# Reading the interface between a nanobody and GroES

Target, the co-chaperonin GroES from a Chloroflexota bacterium: MATELKPLNDRIVIKPLQQEQVLSSGIVIPDSAKEKPQQGEVIAIGPGKRDDDGNRVPLDIEMGDRILYKKYTGQEIQIDNEDLIVLEEREVLAKLIV

Starting binder, a nanobody (VHH): EVQLVESGGGLVQPGGSLRLSCAASGSLSGIIRSAWYRQAPGKGRELVAGIGKNGGIYYADSVKGRFTISRDNAKNTLYLQMNSLRPEDTAVYYCAFWVPNEDSNTFAHYWGQGTLVTVSS

Modelled complex:
Amino acid sequence: MATELKPLNDRIVIKPLQQEQVLSSGIVIPDSAKEKPQQGEVIAIGPGKRDDDGNRVPLDIEMGDRILYKKYTGQEIQIDNEDLIVLEEREVLAKLIV
Amino acid sequence: EVQLVESGGGLVQPGGSLRLSCAASGSLSGIIRSAWYRQAPGKGRELVAGIGKNGGIYYADSVKGRFTISRDNAKNTLYLQMNSLRPEDTAVYYCAFWVPNEDSNTFAHYWGQGTLVTVSS
């Protein structure tokens, strides 16, 4: 039954956190008229993009990191009844140190 | 070799409470995610609650406000406090740990054998 995702290049798979988790982290996130920032936890990472010489550039994001990203960024997917998001590294706004 | 052993399941009346435990034997380091899943007869396995390396918590909408996940890192034990139980919570509950593989950006899942929770009068 288990399906594993192996992200390519600089892609990461995250589990979006619920809004009460964002508030409990102590980060004040202002309400905007158009979008709210989102938090997620990284559950899989790709090997990194290749540079012009073909070398892998490691991601600055690690499995288990808590990250902040823009709402409506990335591709929403559902695997085994679990809602996940695939992001590129550049779509991550920040890592949260908690 | 790591083994996960769930306990705390049983038969309970609607509105009752149970506390599930999941103890890890052996050494686990680098756990990035600990979670409870459940599977009712004839249905697919679903994520119930999870807790990440840095304390981020997820609950399925069907259990929010009733279930509480927690983890005791000193004991390598994951808990699920289940309150206000309903007949639709009847399922086999499994704990799972996600651990990065040593030399890659992939992970291994460790699954328990499951503990049955039956909610009926």

The site combined target strand residues, including Lys15, Glu41 to Ile45, Gly64 to Arg66, Glu82 and Leu84, with loop residues such as Glu4 to Pro7, Leu17, Gln18, Pro47 and Met63. It thus mixed both kinds of charge with nonpolar side chains. Residues are numbered sequentially along each chain, not by an antibody scheme.

All structures and binding outcomes here were computed, and none was measured. Each variant was made from the best design so far, called the current lead, and compared with it. The first lead was the starting binder, which could not be placed reliably on the target.

## 1. R33I and T106S

For this binder, R33I with T106S was predicted to hinder binding. The edits removed a positive charge from CDR1 and a methyl group from CDR3. Neither design had a dependable pose, so contacts could not explain the loss, and the starting binder remained the lead.

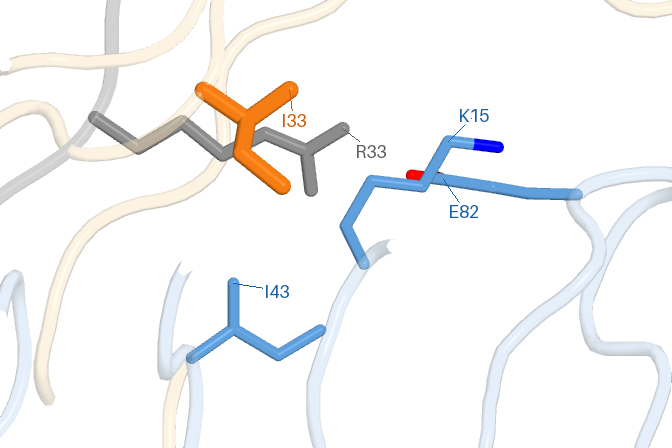
R33I near target Lys15, Ile43 and Glu82, with the old side chain gray, the new one orange and target residues blue. In every panel, a dashed line is a polar contact in that particular model; the text follows the consensus of the predictions, so the two can differ.

## 2. K53S

The binder bearing K53S was expected to stick to the target less well than the current lead. A long, positive CDR2 side chain had become short and neutral. With the pose still uncertain, no lost contact could be identified. Lys53 stayed.

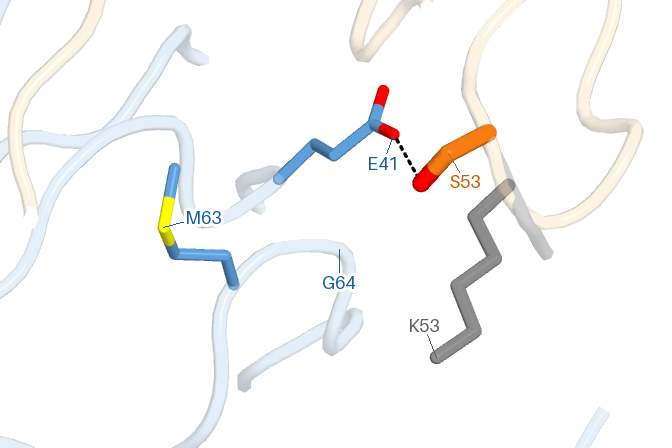
K53S beside target Glu41, Met63 and Gly64.

## 3. T106S

Benchmarked against the current lead, the T106S variant ranked about equally for predicted binding and was not adopted. Serine kept threonine's hydroxyl, and the pose remained unresolved. This neutral result pointed to R33I as the likelier liability in the first variant.

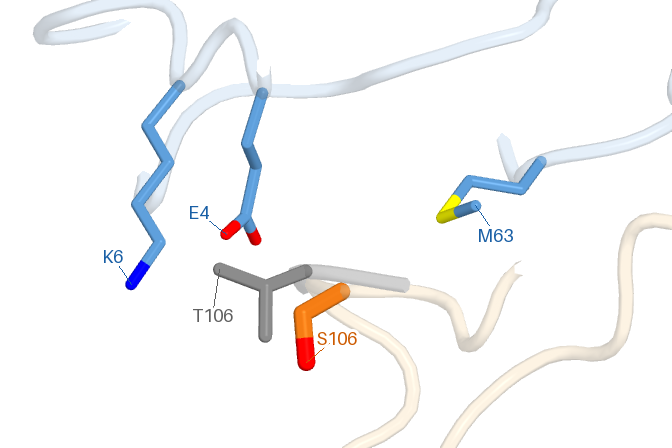
T106S with target Glu4, Lys6 and Met63.

## 4. G52E

G52E left the nanobody a weaker binder in the predictions. It put bulk and negative charge where CDR2 had had no side chain. Either might have been unwelcome, but there was no reliable pose to judge from. Gly52 was retained.

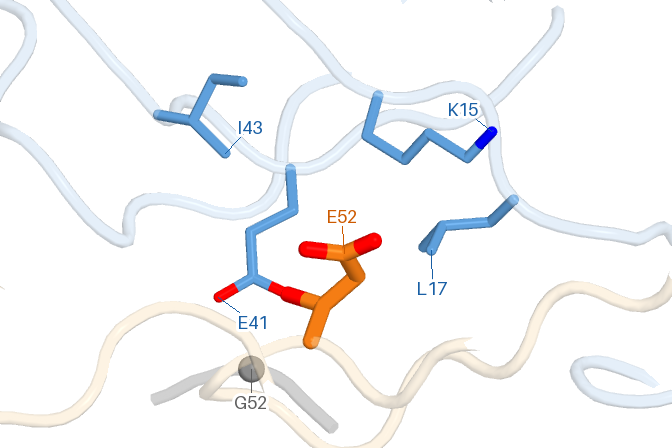
G52E among target Lys15, Leu17, Glu41 and Ile43.

## 5. N105R

After N105R, the binder was predicted to hold the target more tightly than the current lead did. A credible pose appeared, in which Arg105 of CDR3 made a backbone-to-backbone hydrogen bond with target Ile45 and lay against Ile45 and Pro47.

No salt bridge from Arg105 was seen. Arginine's long hydrocarbon stem can cover nonpolar surface while its charged tip stays in water, and such packing may have steadied the backbone pairing. This variant became the lead.

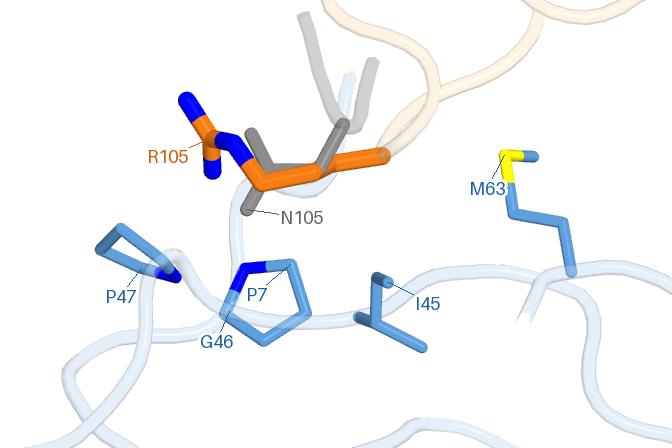
N105R next to target Pro7, Ile45, Gly46, Pro47 and Met63.

## 6. G55L and R105Y

Together, G55L and R105Y greatly hindered predicted binding. Binder Gly55 had grazed target Glu41 and Arg66, while Arg105 had rested on Ile45 and Pro47. With leucine and tyrosine in their places, the pose was no longer dependable. Crowding in CDR2 or a poor fit for the rigid ring could have been responsible, and both edits were dropped.

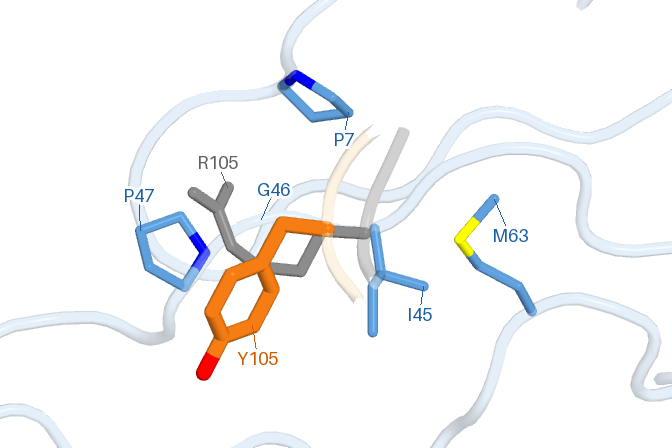
R105Y near target Ile45, Gly46 and Pro47.

## 7. R33K and G56R

The binder bearing R33K and G56R was predicted to stick far less well than the current lead. Binder Arg33 had formed a salt bridge with target Glu82, although it sat near the like charge of Lys15. Gly56 had hydrogen-bonded through its backbone to target Glu41.

Lysine preserved the charge at position 33 with a different reach, while arginine added bulk and charge at 56. The variant lost its defined pose, neither edit could be singled out, and the lead stood.

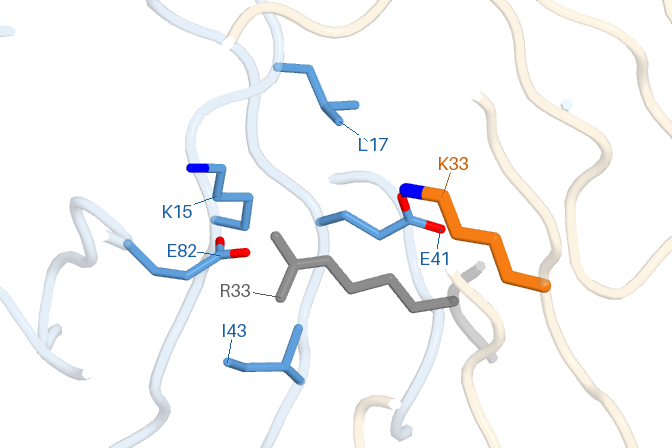
R33K amid target Lys15, Glu41, Ile43 and Glu82.

## 8. R105D

Against the current lead, the R105D variant ranked far lower for computed binding and could not be docked with confidence. Aspartate has the same backbone groups as arginine for pairing with target Ile45, so the side chain evidently mattered. Short and polar like the original asparagine, it probably covered Ile45 and Pro47 poorly, and the reversed charge may have added to the cost. Arg105 stayed.

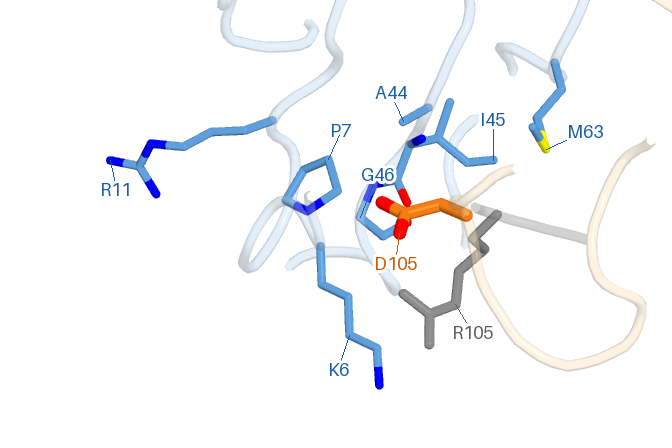
R105D laid onto the earlier design's pose, near target Lys6, Pro7, Arg11 and Ile45.

## 9. G52S and Y59V

G52S with Y59V made for a much weaker predicted binder, without a settled pose. In the lead's CDR2, Gly52 had brushed target Glu41, and the backbone of Tyr59 had hydrogen-bonded to target Gln18. Valine could in principle make the same bond, so any harm from that edit may have come through loop shape. The two effects were not separable, and neither edit was kept.

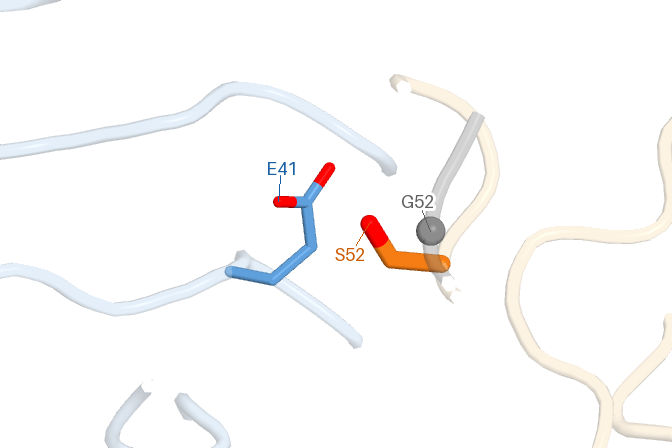
G52S beside target Glu41.

## 10. G52Q and R105A

After G52Q and R105A, the binder was expected to hold on far more loosely than the current lead did. Glutamine added bulk at the binder's light contact with target Glu41, and alanine removed most of the side chain that had covered Ile45 and Pro47. Either could have caused the loss of a reliable pose. The lead was unchanged.

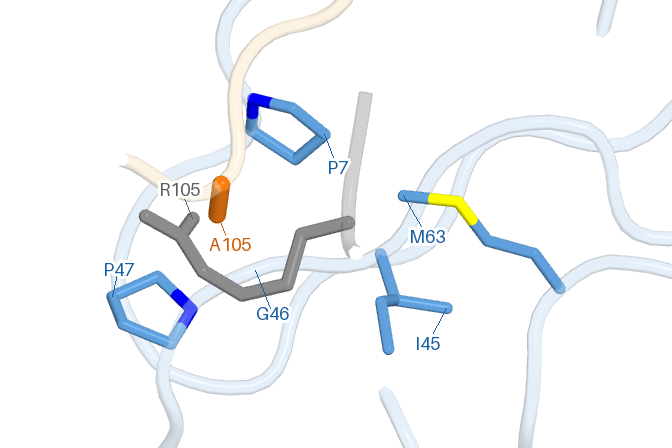
R105A facing target Ile45, Gly46 and Pro47.

## 11. G52L

For this binder, G52L was predicted to hinder binding, and it too left the pose uncertain. Acidic and nonpolar replacements had now each failed alone, and polar ones had failed in pairs. The simplest inference was that position 52, close to target Glu41, had little room for a side chain or needed glycine's backbone freedom. Glycine remained.

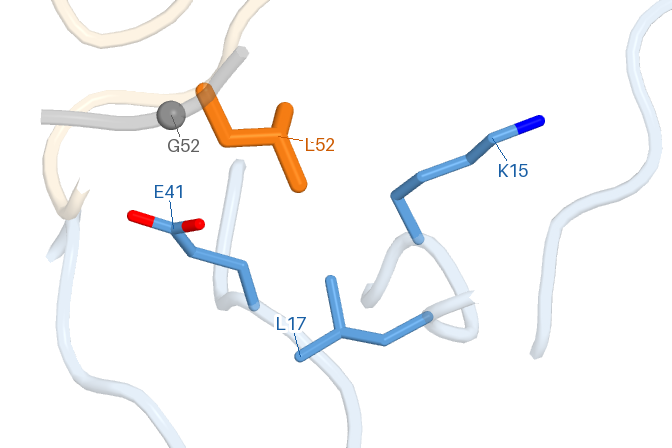
G52L with target Lys15, Leu17 and Glu41.

## 12. G55L and G56D

The binder bearing G55L and G56D stuck far less well than the current lead in the modelling, and had no trustworthy pose. Both glycines had lain by target Glu41, with Gly56 bonded to it through the backbone. Aspartate might have been repelled by that glutamate, and either side chain could have distorted the CDR2 turn. Both glycines were kept.

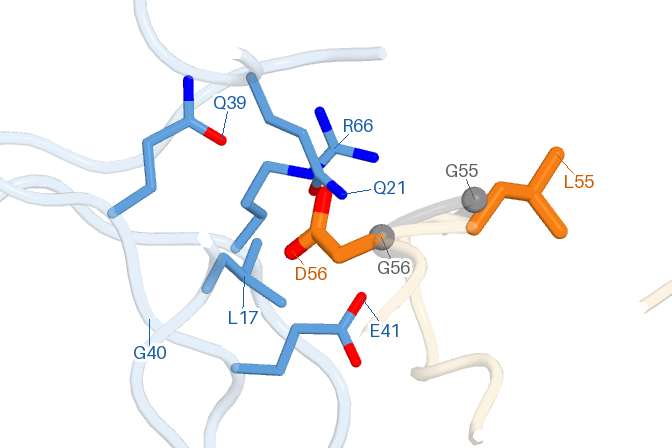
G56D and G55L laid onto the earlier design's pose, near target Leu17, Gln39, Glu41 and Arg66.

## 13. N54D and Y59L

Compared with the current lead, the N54D and Y59L variant ranked far lower for predicted binding. Binder Asn54 had hydrogen-bonded to the backbone of target Gly64, used its own backbone to bond with Arg66, and touched Val98. Aspartate lacks the amide's hydrogen-bond donor, which may have mattered, but Y59L also altered the residue bonded to target Gln18. The pose became unreliable, and the pair was discarded.

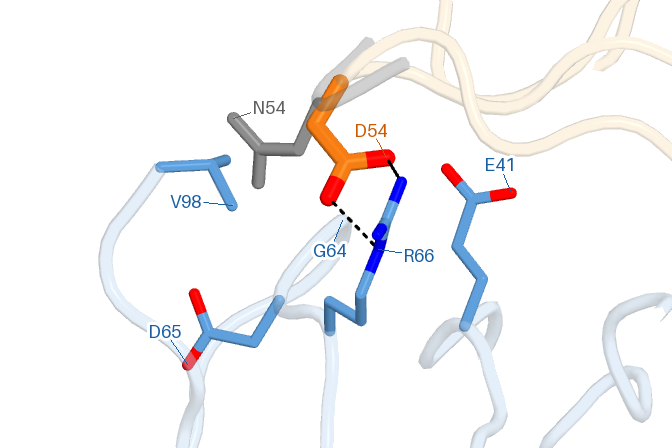
N54D near target Gly64, Asp65, Arg66 and Val98.

## 14. I32L and R33I

I32L with R33I left the nanobody a stronger predicted binder. In CDR1, Leu32 kept the contacts with target Ile43 and Met63 but not Gly64. Ile33 gave up the salt bridge to Glu82, removed the positive charge beside Lys15, and nestled against Lys15, Leu17 and Glu41.

The wider interface shifted too. Binder Tyr37 replaced Leu47 against target Glu82, Trp98 replaced Tyr58 against Lys15, and Lys53 took over from Gly56 in bonding to Glu41. Relief of charge repulsion was a plausible benefit, though this variant could not divide the credit. R33I had fared poorly in the first variant, which lacked Leu32 and Arg105, so its value appeared to depend on context. Both edits entered the lead.

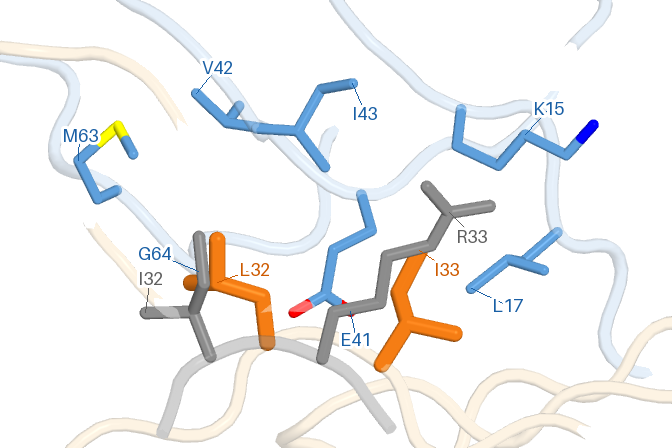
I32L and R33I against target Lys15, Leu17, Glu41, Ile43 and Met63.

## 15. G30R and G56Y

After G30R and G56Y, the binder was computed to hold the target far more loosely than the current lead did. Binder position 30 made no consistent contact as either residue. Gly56 had only skimmed target Leu17, Gln19 and Arg66, whereas Tyr56 pressed against Gln19, Arg66, Leu96 and Val98. The added contact did not explain the decline, which may have reflected strain from replacing either loop glycine. Neither edit was carried forward.

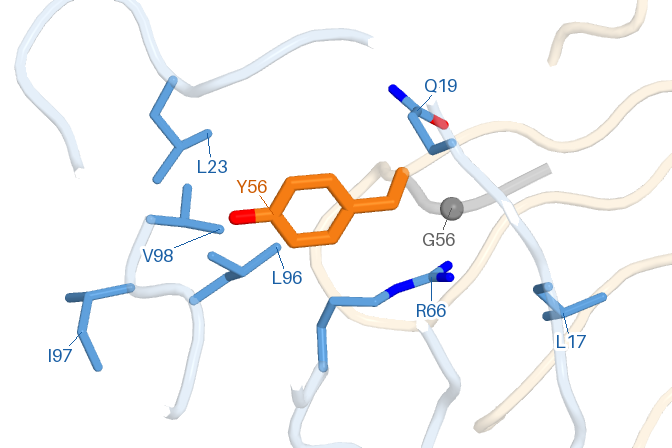
G56Y among target Gln19, Arg66, Leu96 and Val98.

## 16. S104G and T106S

For this binder, S104G with T106S was predicted to help binding. Ser104 had made no lasting contact, and Gly104 just reached target Met63. Ser106 kept the hydrogen bond to target Glu4 but shed threonine's packing against Glu4 and Lys6. Elsewhere, binder Ile33 drew away from Glu41.

These contacts offered no clear reason for the gain. Smaller residues flanking Arg105 may have let CDR3 settle more easily. T106S alone had been neutral, but in a different background, so the credit stayed with the pair, and both joined the lead.

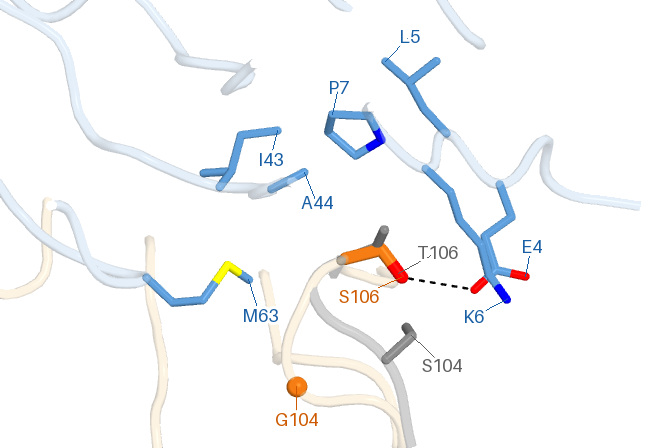
T106S and S104G near target Glu4, Lys6 and Met63.

## 17. I33R

The binder bearing I33R was predicted to stick far less well than the current lead. The restored arginine still lay along target Lys15 and made salt bridges with Glu41 and Glu82, but it again brought a positive charge close to that lysine. Binder Trp98 lost its contact with Lys15, and the backbone bond to Glu41 passed from Lys53 back to Gly56.

This single reversal showed that isoleucine was preferred in this background. The salt bridges apparently could not repay the repulsion and the disturbed packing. Ile33 stayed.

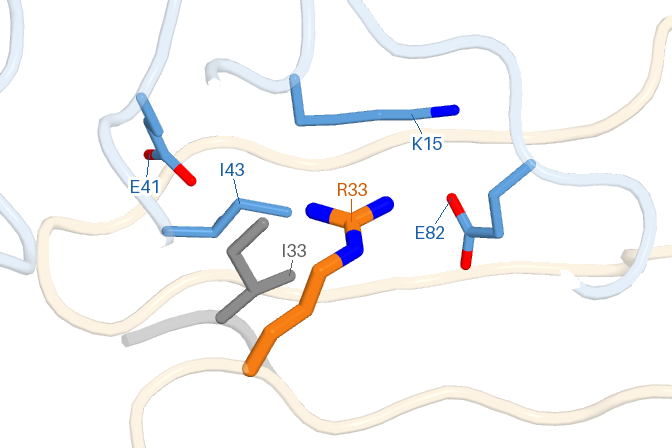
I33R surrounded by target Lys15, Glu41, Ile43 and Glu82.

## 18. G56M and S106V

Benchmarked against the current lead, the G56M and S106V variant ranked far lower for predicted binding. Where Gly56 had lightly touched target Leu17 and Arg66, Met56 spread over these and Gln18, Gln39 and Gly40. Val106 leaned on target Glu4 and Lys6 but had no hydroxyl to bond with Glu4.

Binder Asp103 also lost its salt bridge to Lys6, and His109 lost its hold on Glu82. The new packing seemed a poor exchange for these polar links, although neither edit could be blamed alone. The lead was retained.

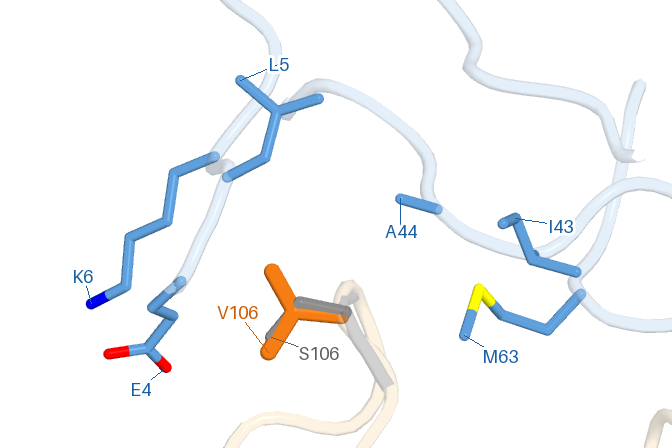
S106V beside target Glu4, Leu5 and Lys6.

## The resulting design and what the target favored

The best design came from variant 16 and carried I32L, R33I, S104G, N105R and T106S. Its predicted binding was far better than that of the start, with moderate confidence in the modelled interface.

Final binder: EVQLVESGGGLVQPGGSLRLSCAASGSLSGILISAWYRQAPGKGRELVAGIGKNGGIYYADSVKGRFTISRDNAKNTLYLQMNSLRPEDTAVYYCAFWVPNEDGRSFAHYWGQGTLVTVSS

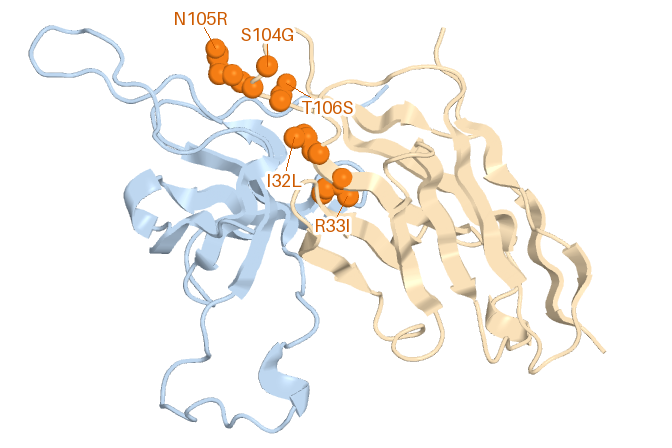
The final complex, with the target pale blue, the binder pale orange and side chains that differ from the start as orange spheres.

The predictions favored a long side chain at binder position 105, with arginine covering target Ile45 and Pro47 while its backbone paired with Ile45. Once that was in place, they favored nonpolar CDR1 residues, Leu32 against target Ile43 and Met63 and Ile33 against Lys15. Binder Trp98 and Phe107, never varied, supplied aromatic cover for target Ile43 and Leu84.

Polar contacts completed the modelled interface. Binder Asn101 and Ser106 bonded to target Glu4, Asp103 paired with Lys6, and Tyr37 and His109 bonded to Glu82. In CDR2, Lys53, Asn54 and Ile57 made backbone-mediated bonds to target Glu41, Gly64 and Gln18, respectively. Small residues at 104 and 106 were favored as a pair.

The predictions argued against a short acidic residue at 105, a side chain at 52, and arginine at 33 beside target Lys15 in the final background. Every variant that replaced Gly55 or Gly56 also fared much worse, although each carried a second edit. Extra packing or salt bridges did not by themselves improve predicted binding, and the favored designs kept the CDR2 glycines and matched the target's local charge.